# Mutations in a helical minibinder against a bacterial protein phosphatase

An arginine directly after the cysteine of the phosphatase signature motif is the most distinctive residue of this site on the target, a bacterial protein phosphatase. It lies in a loop, on a surface that mixes charged, polar and nonpolar side chains.

Target sequence: MKHVFWLIDQEICGRPGPNHQPWRPEEFAKAGIGAILSVNSAESVYVDELSPHGINHMCIPLAVNAPPLPGELELCLERLPLAYRYVRDNVDTGKAVMVHCRHGKDRTGLFMAYYLMKRDELTVEQAIAQVKEVRPIAMSAEGWDQFVPEVLRAC

Starting design, a 79-residue minibinder: GIHVDLRNVTHLDVERVFARISQLRRGGGLSKEEAIQRLRELRQLLTAMKAVSKTAALSKDIDEAMQLVDEVIAEIRQQ

Computed backbone of the complex, before any changes:
């Protein structure tokens, strides 16, 4: 599948959102993807295009600004555990989860690092490094190189 | 309408424009001409936002929204 990067095979992948890189939901179902998590940019994720393929959807928006603005740290602290639960609930029923934002970089990368920390008990630095192994440009927006460790350490 | 404080344009303002574009794309009671007119108004707003954009990242986000407006207008005209 084009533009998809797997953090953990058959469990969690990422990609750009559909307005940045168009997608075909039937291809996702064939690959075992049963859920899509929008950590932003859900505006063109249409339930009527997903449900025929057995794909559910949740939007849990994270920080949107580069550089981040006041209040966005607290927003991420409140929302990251909710996103984690959504992913775990789907994975525990045998559904892989696709995570996206607009570009599949910074908000997607932040969540993926959080996911590894909670799932595999990695340090902040280990989690960020593993995400960058599969998405080298992750967490690189202006101010996000400092914002991401700040969020993750506060978790 | 969407109201944007042009003294302080943010990525959240652009996200609200993306949401409005998506609403207009799916229709729901507007004629083709009405939807296109609303999309042209959004394009004018995006142009104003870009003119005062303070970062490359924000300007790029605005450009992507402008591109989506153009694509949706073309899509509606083909219906």
């Amino acid at each position: 599948m084009k533009h998809v990067f797997w953090l953990i095979d058959q469990e969690i992948c990422g990609r750009p959102g559909p307005n940045h890189q168009p997608w075909r939901p039937e291809e996702f179902a064939k690959a075992g993807i049963g859920a899509i998590l929008s950590v932003n940019s859900a505006e063109s994720v249409y339930v009527d295009e997903l449900s025929p393929h057995g794909i559910n959807h949740m939007c849990i928006p994270l920080a949107v600004n580069a550089p981040p603005l006041p209040g966005e740290l607290e927003l991420c602290l409140e929302r990251l555990p909710l996103a984690y639960r959504y992913v775990r609930d789907n994975v525990d029923t045998g559904k892989a989860v696709m995570v996206h934002c607009r570009h599949g970089k910074d908000r997607t990368g932040l969540f993926m690092a959080y996911y590894l920390m909670k799932r595999d008990e990695l340090t902040v630095e280990q989690a960020i490094a593993q995400v960058k192994e599969v998405r080298p440009i992750a967490m690189s927006a202006e101010g996000w190189d400092q914002f991401v460790p700040e969020v993750l350490r506060a978790c | 309408g969407i109201h944007v404080d042009l003294r302080n344009v943010t990525h959240l303002d652009v996200e609200r424009v993306f949401a409005r574009i998506s609403q207009l794309r799916r229709g729901g009671g507007l004629s083709k001409e009405e939807a296109i007119q609303r999309l042209r108004e959004l394009r004018q707003l995006l142009t104003a936002m870009k003119a005062v954009s303070k970062t490359a990242a924000l300007s790029k986000d605005i450009d992507e929204a402008m591109q989506l407006v153009d694509e949706v207008i073309a899509e509606i005209r083909q219906q």

All structures and outcomes described here are predictions from a model, and none has been tested by experiment. Each variant mutates the running best binder, which at first is the starting design, a protein with no reliably predicted placement on the target.

## Asparagine in place of His11

With asparagine in place of His11, in the binder's first helix, the design ranks worse. A small amide replaces the imidazole ring, but neither version docks convincingly, so contacts cannot explain the difference.

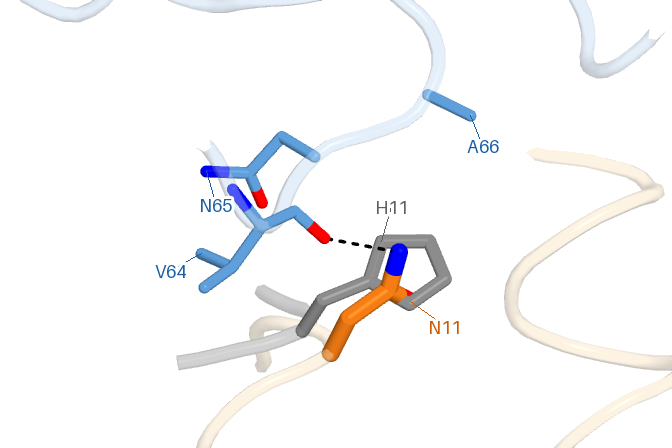
Asparagine (orange) in place of binder His11 (gray), with target Val64, Asn65 and Ala66 (blue). Dashes in these pictures mark polar contacts in a single prediction; some don't hold up in repeat predictions, and the text doesn't count them.

## Arginine in place of Lys60

Arginine in place of Lys60, in the third helix, leaves predicted binding about the same. The positive charge is conserved, and the arginine finds no lasting partner on the target. Lysine stays.

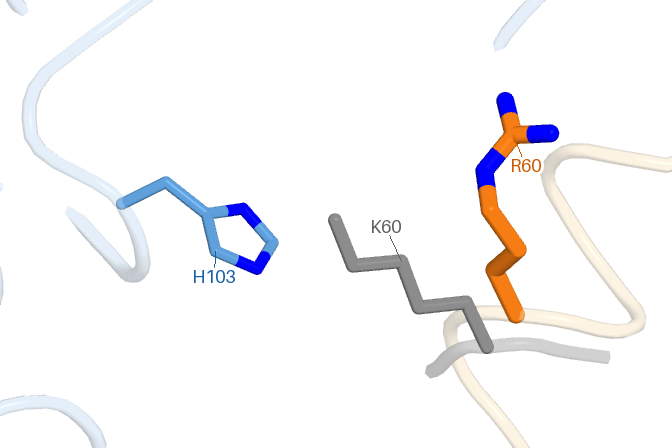
Arginine in place of binder Lys60, with target His103.

## Methionine in place of Arg25

Methionine in place of Arg25 is expected to reduce affinity. The first helix loses a positive charge, but the binder's placement remains too uncertain to show why that matters.

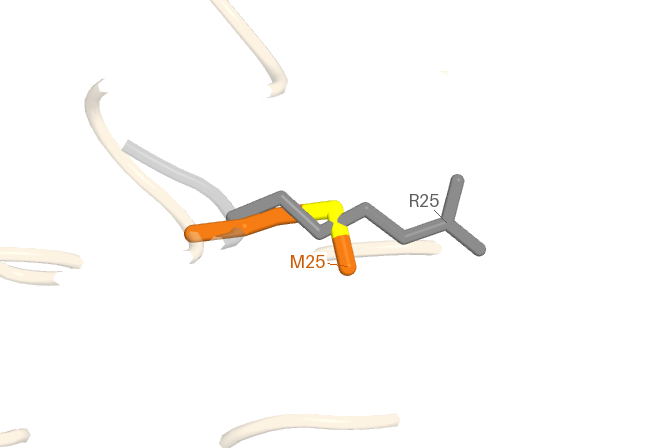
Methionine in place of Arg25, with the old binder overlaid on the new pose.

## Isoleucine in place of His11

Isoleucine in place of His11 makes computed binding go down. Like the polar asparagine, this branched hydrocarbon yields no defined interface.

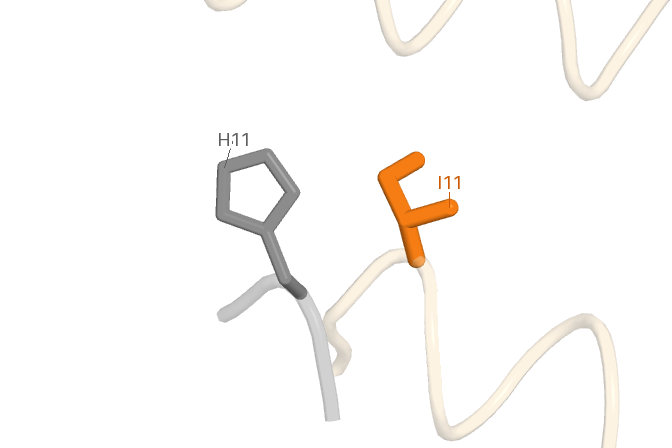
Isoleucine in place of His11, with the old binder overlaid on the new pose.

## Threonine in place of Glu64

With threonine in place of Glu64, predicted binding is weaker. The third helix exchanges a carboxylate for a short, neutral side chain, and no trustworthy contacts are available to explain the result.

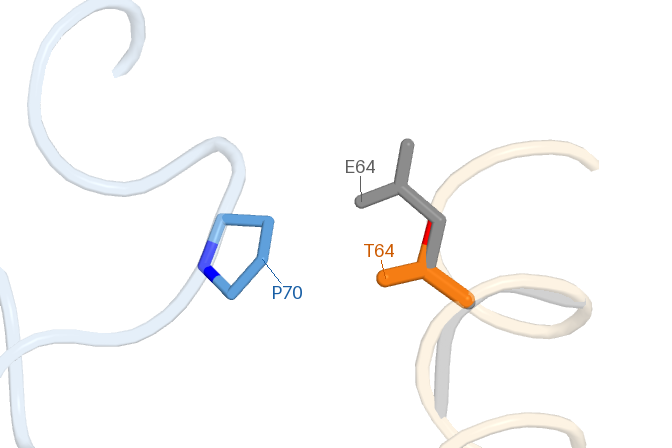
Threonine in place of binder Glu64, overlaid in the new pose, with target Pro70.

## Asparagine, leucine, alanine and leucine at 11, 19, 22 and 26

This variant carries asparagine in place of His11, leucine in place of both Ala19 and Arg26, and alanine in place of Ser22, and it ranks worse. The first helix becomes more hydrophobic overall without settling on the target.

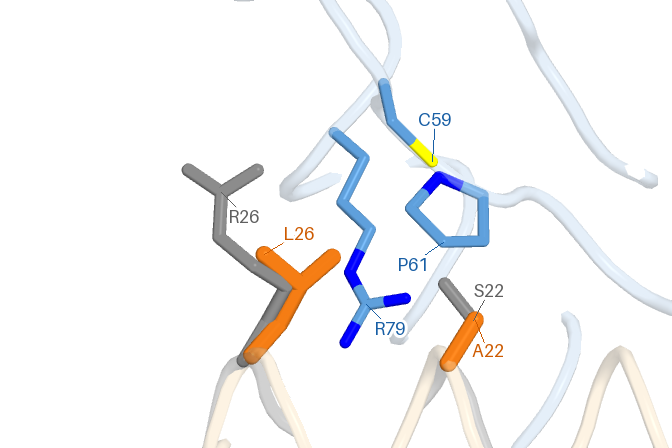
Alanine and leucine in place of binder Ser22 and Arg26, overlaid in the new pose, with target Cys59, Pro61 and Arg79.

## Arginine and tyrosine at 11 and 26

Arginine in place of His11 together with tyrosine in place of Arg26 is expected to reduce affinity. A positive charge effectively moves toward the start of the first helix. Docking stays unresolved, and neither mutation can be singled out.

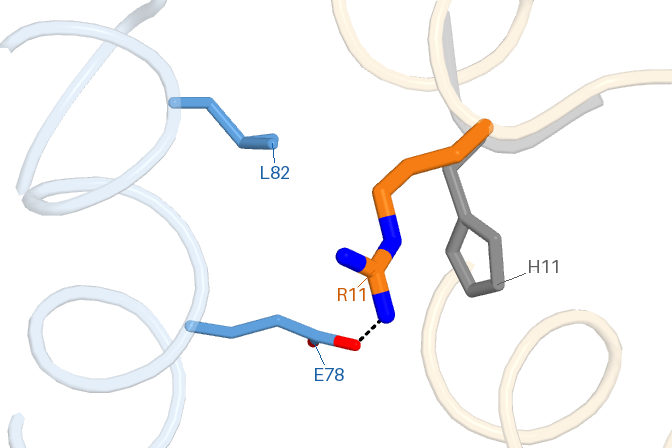
Arginine in place of binder His11, overlaid in the new pose, with target Glu78 and Leu82.

## Arginine, glutamate, glutamine and histidine at 11, 12, 18 and 22

With arginine in place of His11, glutamate in place of Leu12, glutamine in place of Phe18 and histidine in place of Ser22, computed binding goes down. The first helix trades two hydrophobic side chains for polar ones, and no clear binding mode emerges.

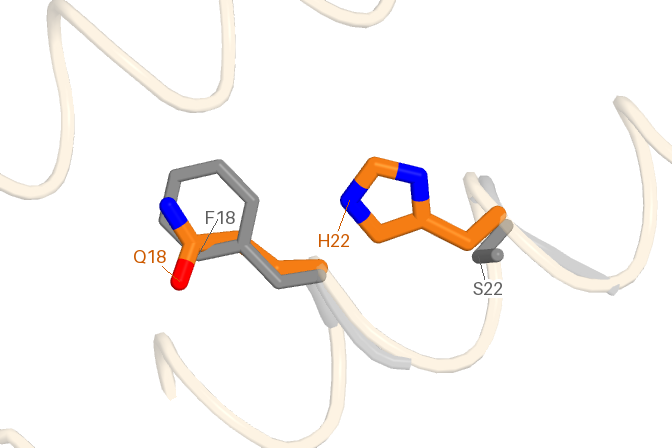
Histidine and glutamine in place of Ser22 and Phe18, with the old binder overlaid on the new pose.

## Tryptophan, serine, aspartate and leucine at 10, 11, 18 and 57

Tryptophan in place of Thr10, serine in place of His11, aspartate in place of Phe18 and leucine in place of Ala57 together weaken predicted binding. The mutations span a loop and the first and third helices, and the uncertain complex offers no explanation.

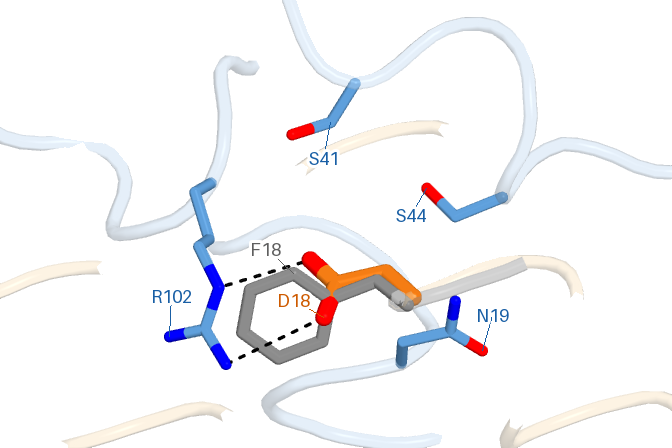
Aspartate in place of binder Phe18, overlaid in the new pose, with target Asn19, Ser41, Ser44 and Arg102.

## Asparagine, glutamine and histidines at 12, 18, 22 and 64

The variant with asparagine in place of Leu12, glutamine in place of Phe18, and histidine in place of both Ser22 and Glu64 ranks worse. All the new side chains can form hydrogen bonds, yet the binder finds no dependable position. Their individual effects cannot be separated.

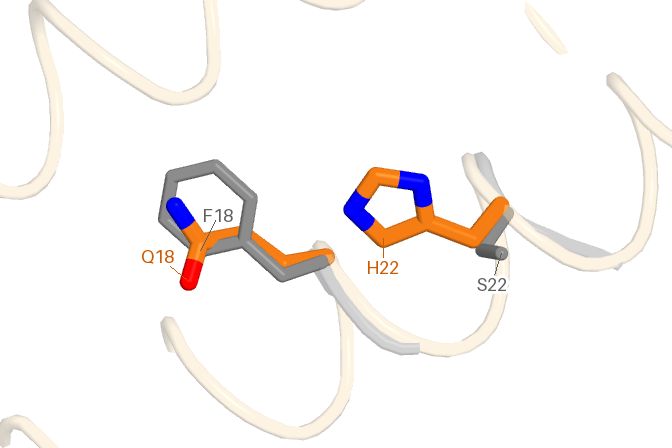
Histidine and glutamine in place of Ser22 and Phe18, with the old binder overlaid on the new pose.

## Tyrosine in place of Glu15

Tyrosine in place of Glu15 is expected to reduce affinity. A bulky phenol replaces a negative charge on the first helix, again without interpretable contacts. The starting design remains the running best.

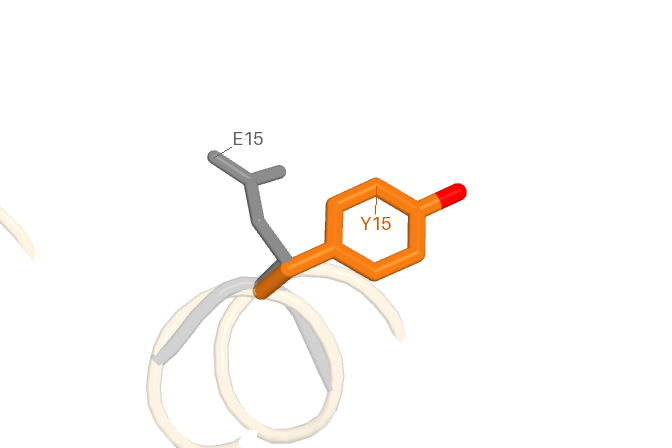
Tyrosine in place of Glu15, with the old binder overlaid on the new pose.

## Glutamine in place of Leu12

With glutamine in place of Leu12, predicted binding is stronger, and this variant becomes the running best. The binder now takes a defined position, in which Gln12, early in the first helix, rests against target Val64 and hydrogen bonds to target Asn65.

Leucine could offer this target loop only a nonpolar side chain. Glutamine has methylene groups to meet the valine and an amide to pair with the asparagine, a combination that probably helps fix the helix in one orientation.

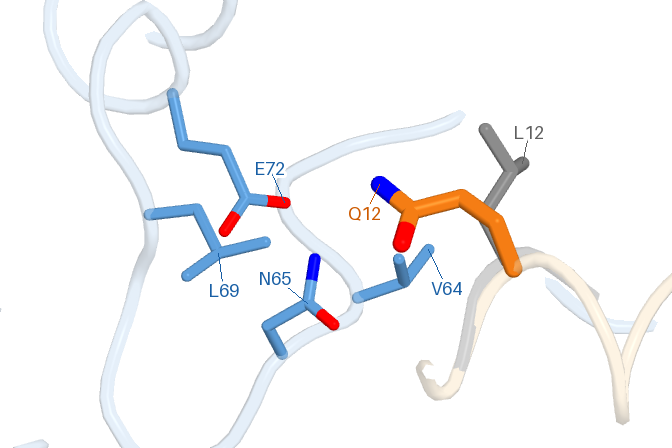
Glutamine in place of binder Leu12, with target Val64, Asn65, Leu69 and Glu72.

## Aspartate in place of Glu15

Aspartate in place of Glu15 ranks worse. In the running best, Glu15 forms a salt bridge with target Arg102, despite lying near the similarly charged target Glu43. With aspartate, the binder's placement becomes uncertain. The charge is unchanged but the side chain is a methylene shorter, which suggests that reach toward the arginine matters. Glutamate is kept.

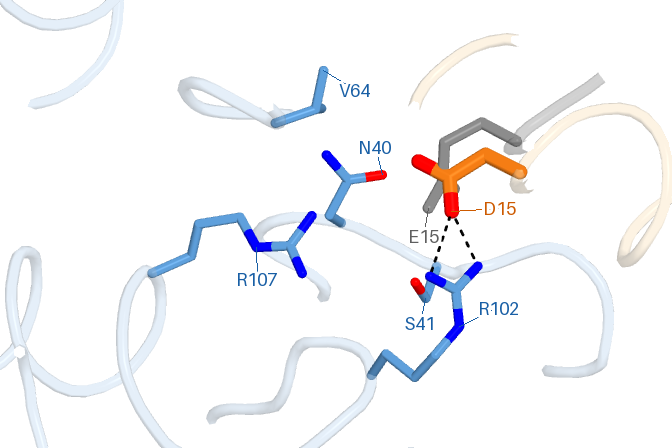
Aspartate in place of binder Glu15, with target Ser41, Arg102 and Arg107.

## Histidine in place of Phe18

With histidine in place of Phe18, computed binding goes down sharply. The phenyl ring, midway along the first helix, lies against target Glu43 and Arg102, whereas the histidine variant no longer docks reliably. Both target residues have hydrocarbon stems beneath their charged tips, which a large nonpolar ring plausibly covers better than a smaller, polar one. Phe18 stays.

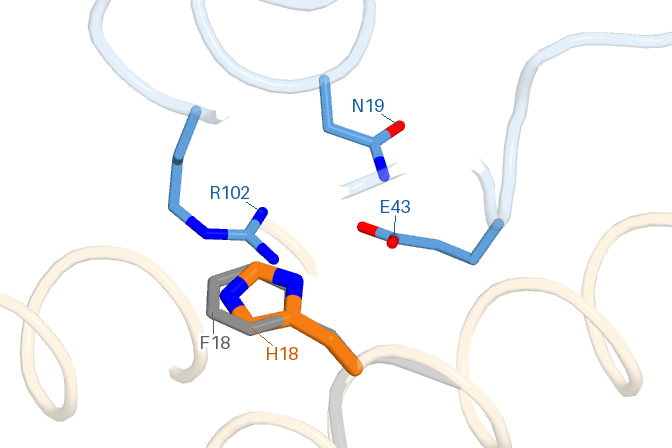
Histidine in place of binder Phe18, overlaid in the earlier pose, with target Asn19, Glu43 and Arg102.

## Serine and glutamine at 55 and 57

Serine in place of Thr55 with glutamine in place of Ala57 is expected to enhance affinity, and both are carried forward. Before and after, binder loop position 55 only grazes target Ala66 and Glu142, while position 57, in the third helix, brushes Ala66.

These marginal contacts do not explain the gain. Elsewhere, binder Arg26 acquires a salt bridge with target Glu49, so the effect may be indirect, through a small shift in how the binder sits.

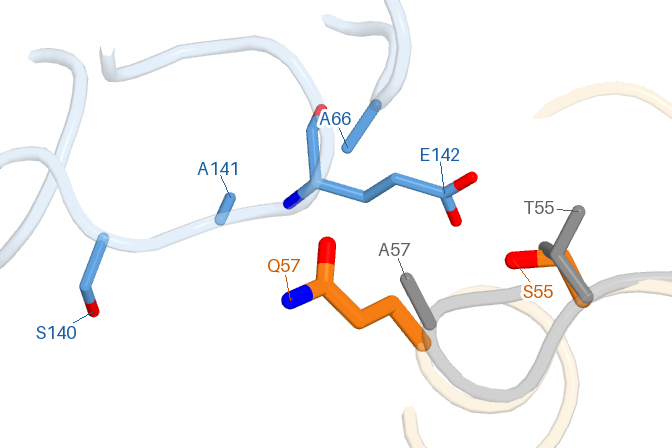
Glutamine and serine in place of binder Ala57 and Thr55, with target Ala66, Ser140, Ala141 and Glu142.

## Glutamine and tyrosine at 18 and 22

With glutamine in place of Phe18 and tyrosine in place of Ser22, predicted binding is far weaker, and neither is kept. Beforehand, Phe18 covers target Glu43 and Arg102, while Ser22 sits against Glu43 and hydrogen bonds to its backbone and to target Tyr46. The variant has no settled interface.

Loss of the phenyl ring could account for this, given the result with histidine. Tyrosine may also be too large for the space serine occupies, but that effect is not isolated.

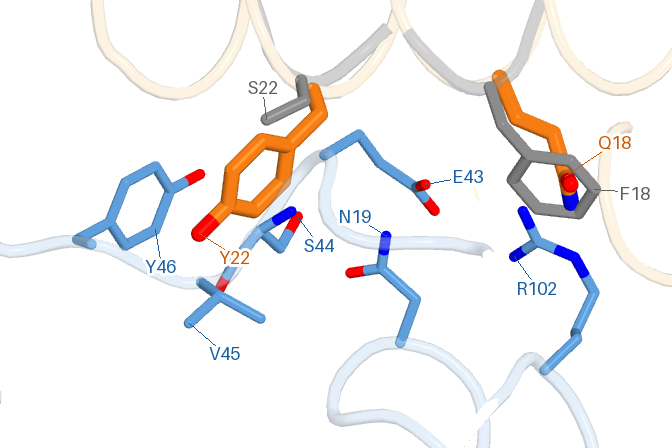
Tyrosine and glutamine in place of binder Ser22 and Phe18, overlaid in the earlier pose, with target Glu43, Ser44, Tyr46 and Arg102.

## Asparagine in place of Gln12

Asparagine in place of Gln12 ranks better and joins the running best. The shorter amide keeps the contact with target Val64 and the hydrogen bond to target Asn65, so the contacts do not reveal its advantage. The same residue appeared earlier in a variant that ranked worse, where accompanying mutations, including loss of Phe18, may have masked it.

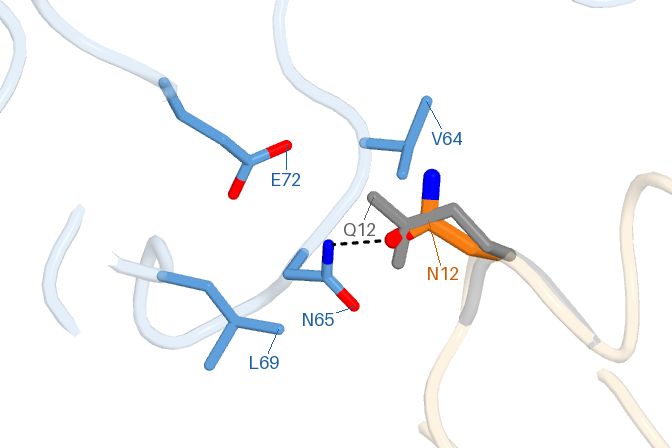
Asparagine in place of binder Gln12, with target Val64, Asn65, Leu69 and Glu72.

## Histidine, glutamine, alanine and phenylalanine at 10, 12, 22 and 68

With histidine in place of Thr10, glutamine in place of Asn12, alanine in place of Ser22 and phenylalanine in place of Leu68, computed binding goes up, and all four are kept.

Binder His10, in a loop, meets target Leu69 as threonine did, and Phe68, in the third helix, takes over leucine's contact with target Asn19. Both rings may offer broader surfaces. Gln12 gives up target Val64 to lie against Asn65, retaining a hydrogen bond there and adding one involving the backbone. Ala22 still touches target Glu43 but lacks serine's hydrogen bonds to the Glu43 backbone, Ser44 and Tyr46, which thus appear dispensable here.

Elsewhere, binder Glu15 gains a salt bridge with target Arg107 and binder Glu64 a hydrogen bond to target His20, while binder Gln57 loses contact with target Ala141. No single mutation can be credited.

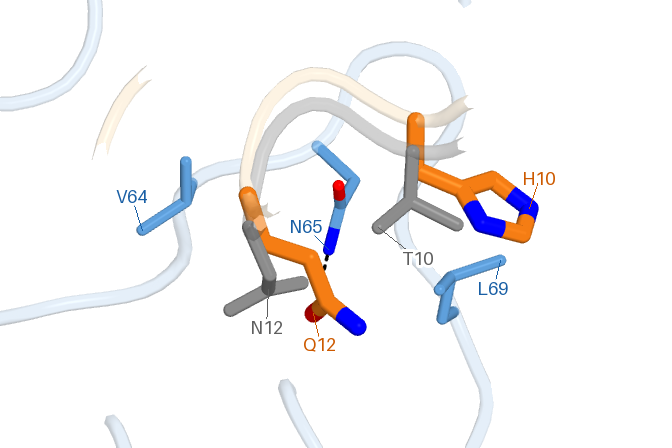
Glutamine and histidine in place of binder Asn12 and Thr10, with target Val64, Asn65 and Leu69.

## The final design and the target's preferences

This last variant is the overall best and ranks far better than the start. It differs by His10, Gln12, Ala22, Ser55, Gln57 and Phe68.

Final sequence: GIHVDLRNVHHQDVERVFARIAQLRRGGGLSKEEAIQRLRELRQLLTAMKAVSKSAQLSKDIDEAMQFVDEVIAEIRQQ

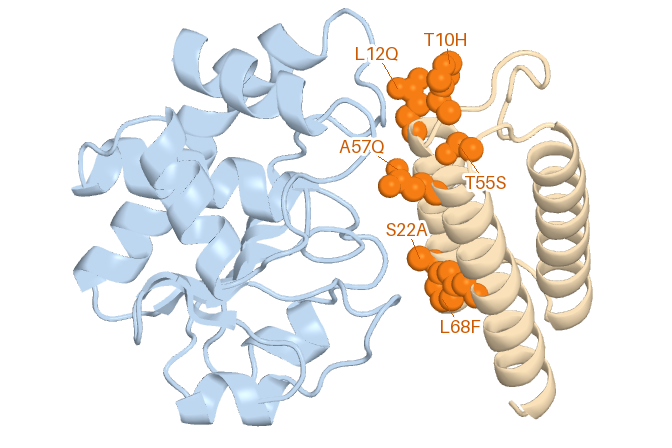
The final complex, with the target pale blue, the binder pale orange and side chains that differ from the start as orange spheres.

The predictions favor an interface carried by the binder's first helix. Position 12 calls for an amide, glutamine or asparagine, to hydrogen bond with target Asn65. Beside it, binder His11 lies along target Val64, Asn65 and Ala66, and His10 meets target Leu69. Position 15 suits glutamate, which reaches target Ser41, Arg102 and Arg107, and position 18 suits a nonpolar aromatic ring against target Glu43 and Arg102.

Farther along, a small residue fits position 22, and binder Arg26 rests on target Tyr46 while pairing with the acidic Asp48 and Glu49. The third helix adds support, with Glu64 hydrogen bonding to target His20 and His103, and Phe68 against target Asn19.

The predictions argue most strongly against a polar replacement for Phe18, and also against shortening Glu15 or exchanging it for tyrosine. Replacing His11, Arg25 or Glu64 is disfavored too, though only tested before the binder had a defined position. Bulk at position 22 is suspect, but was tried only alongside the loss of Phe18.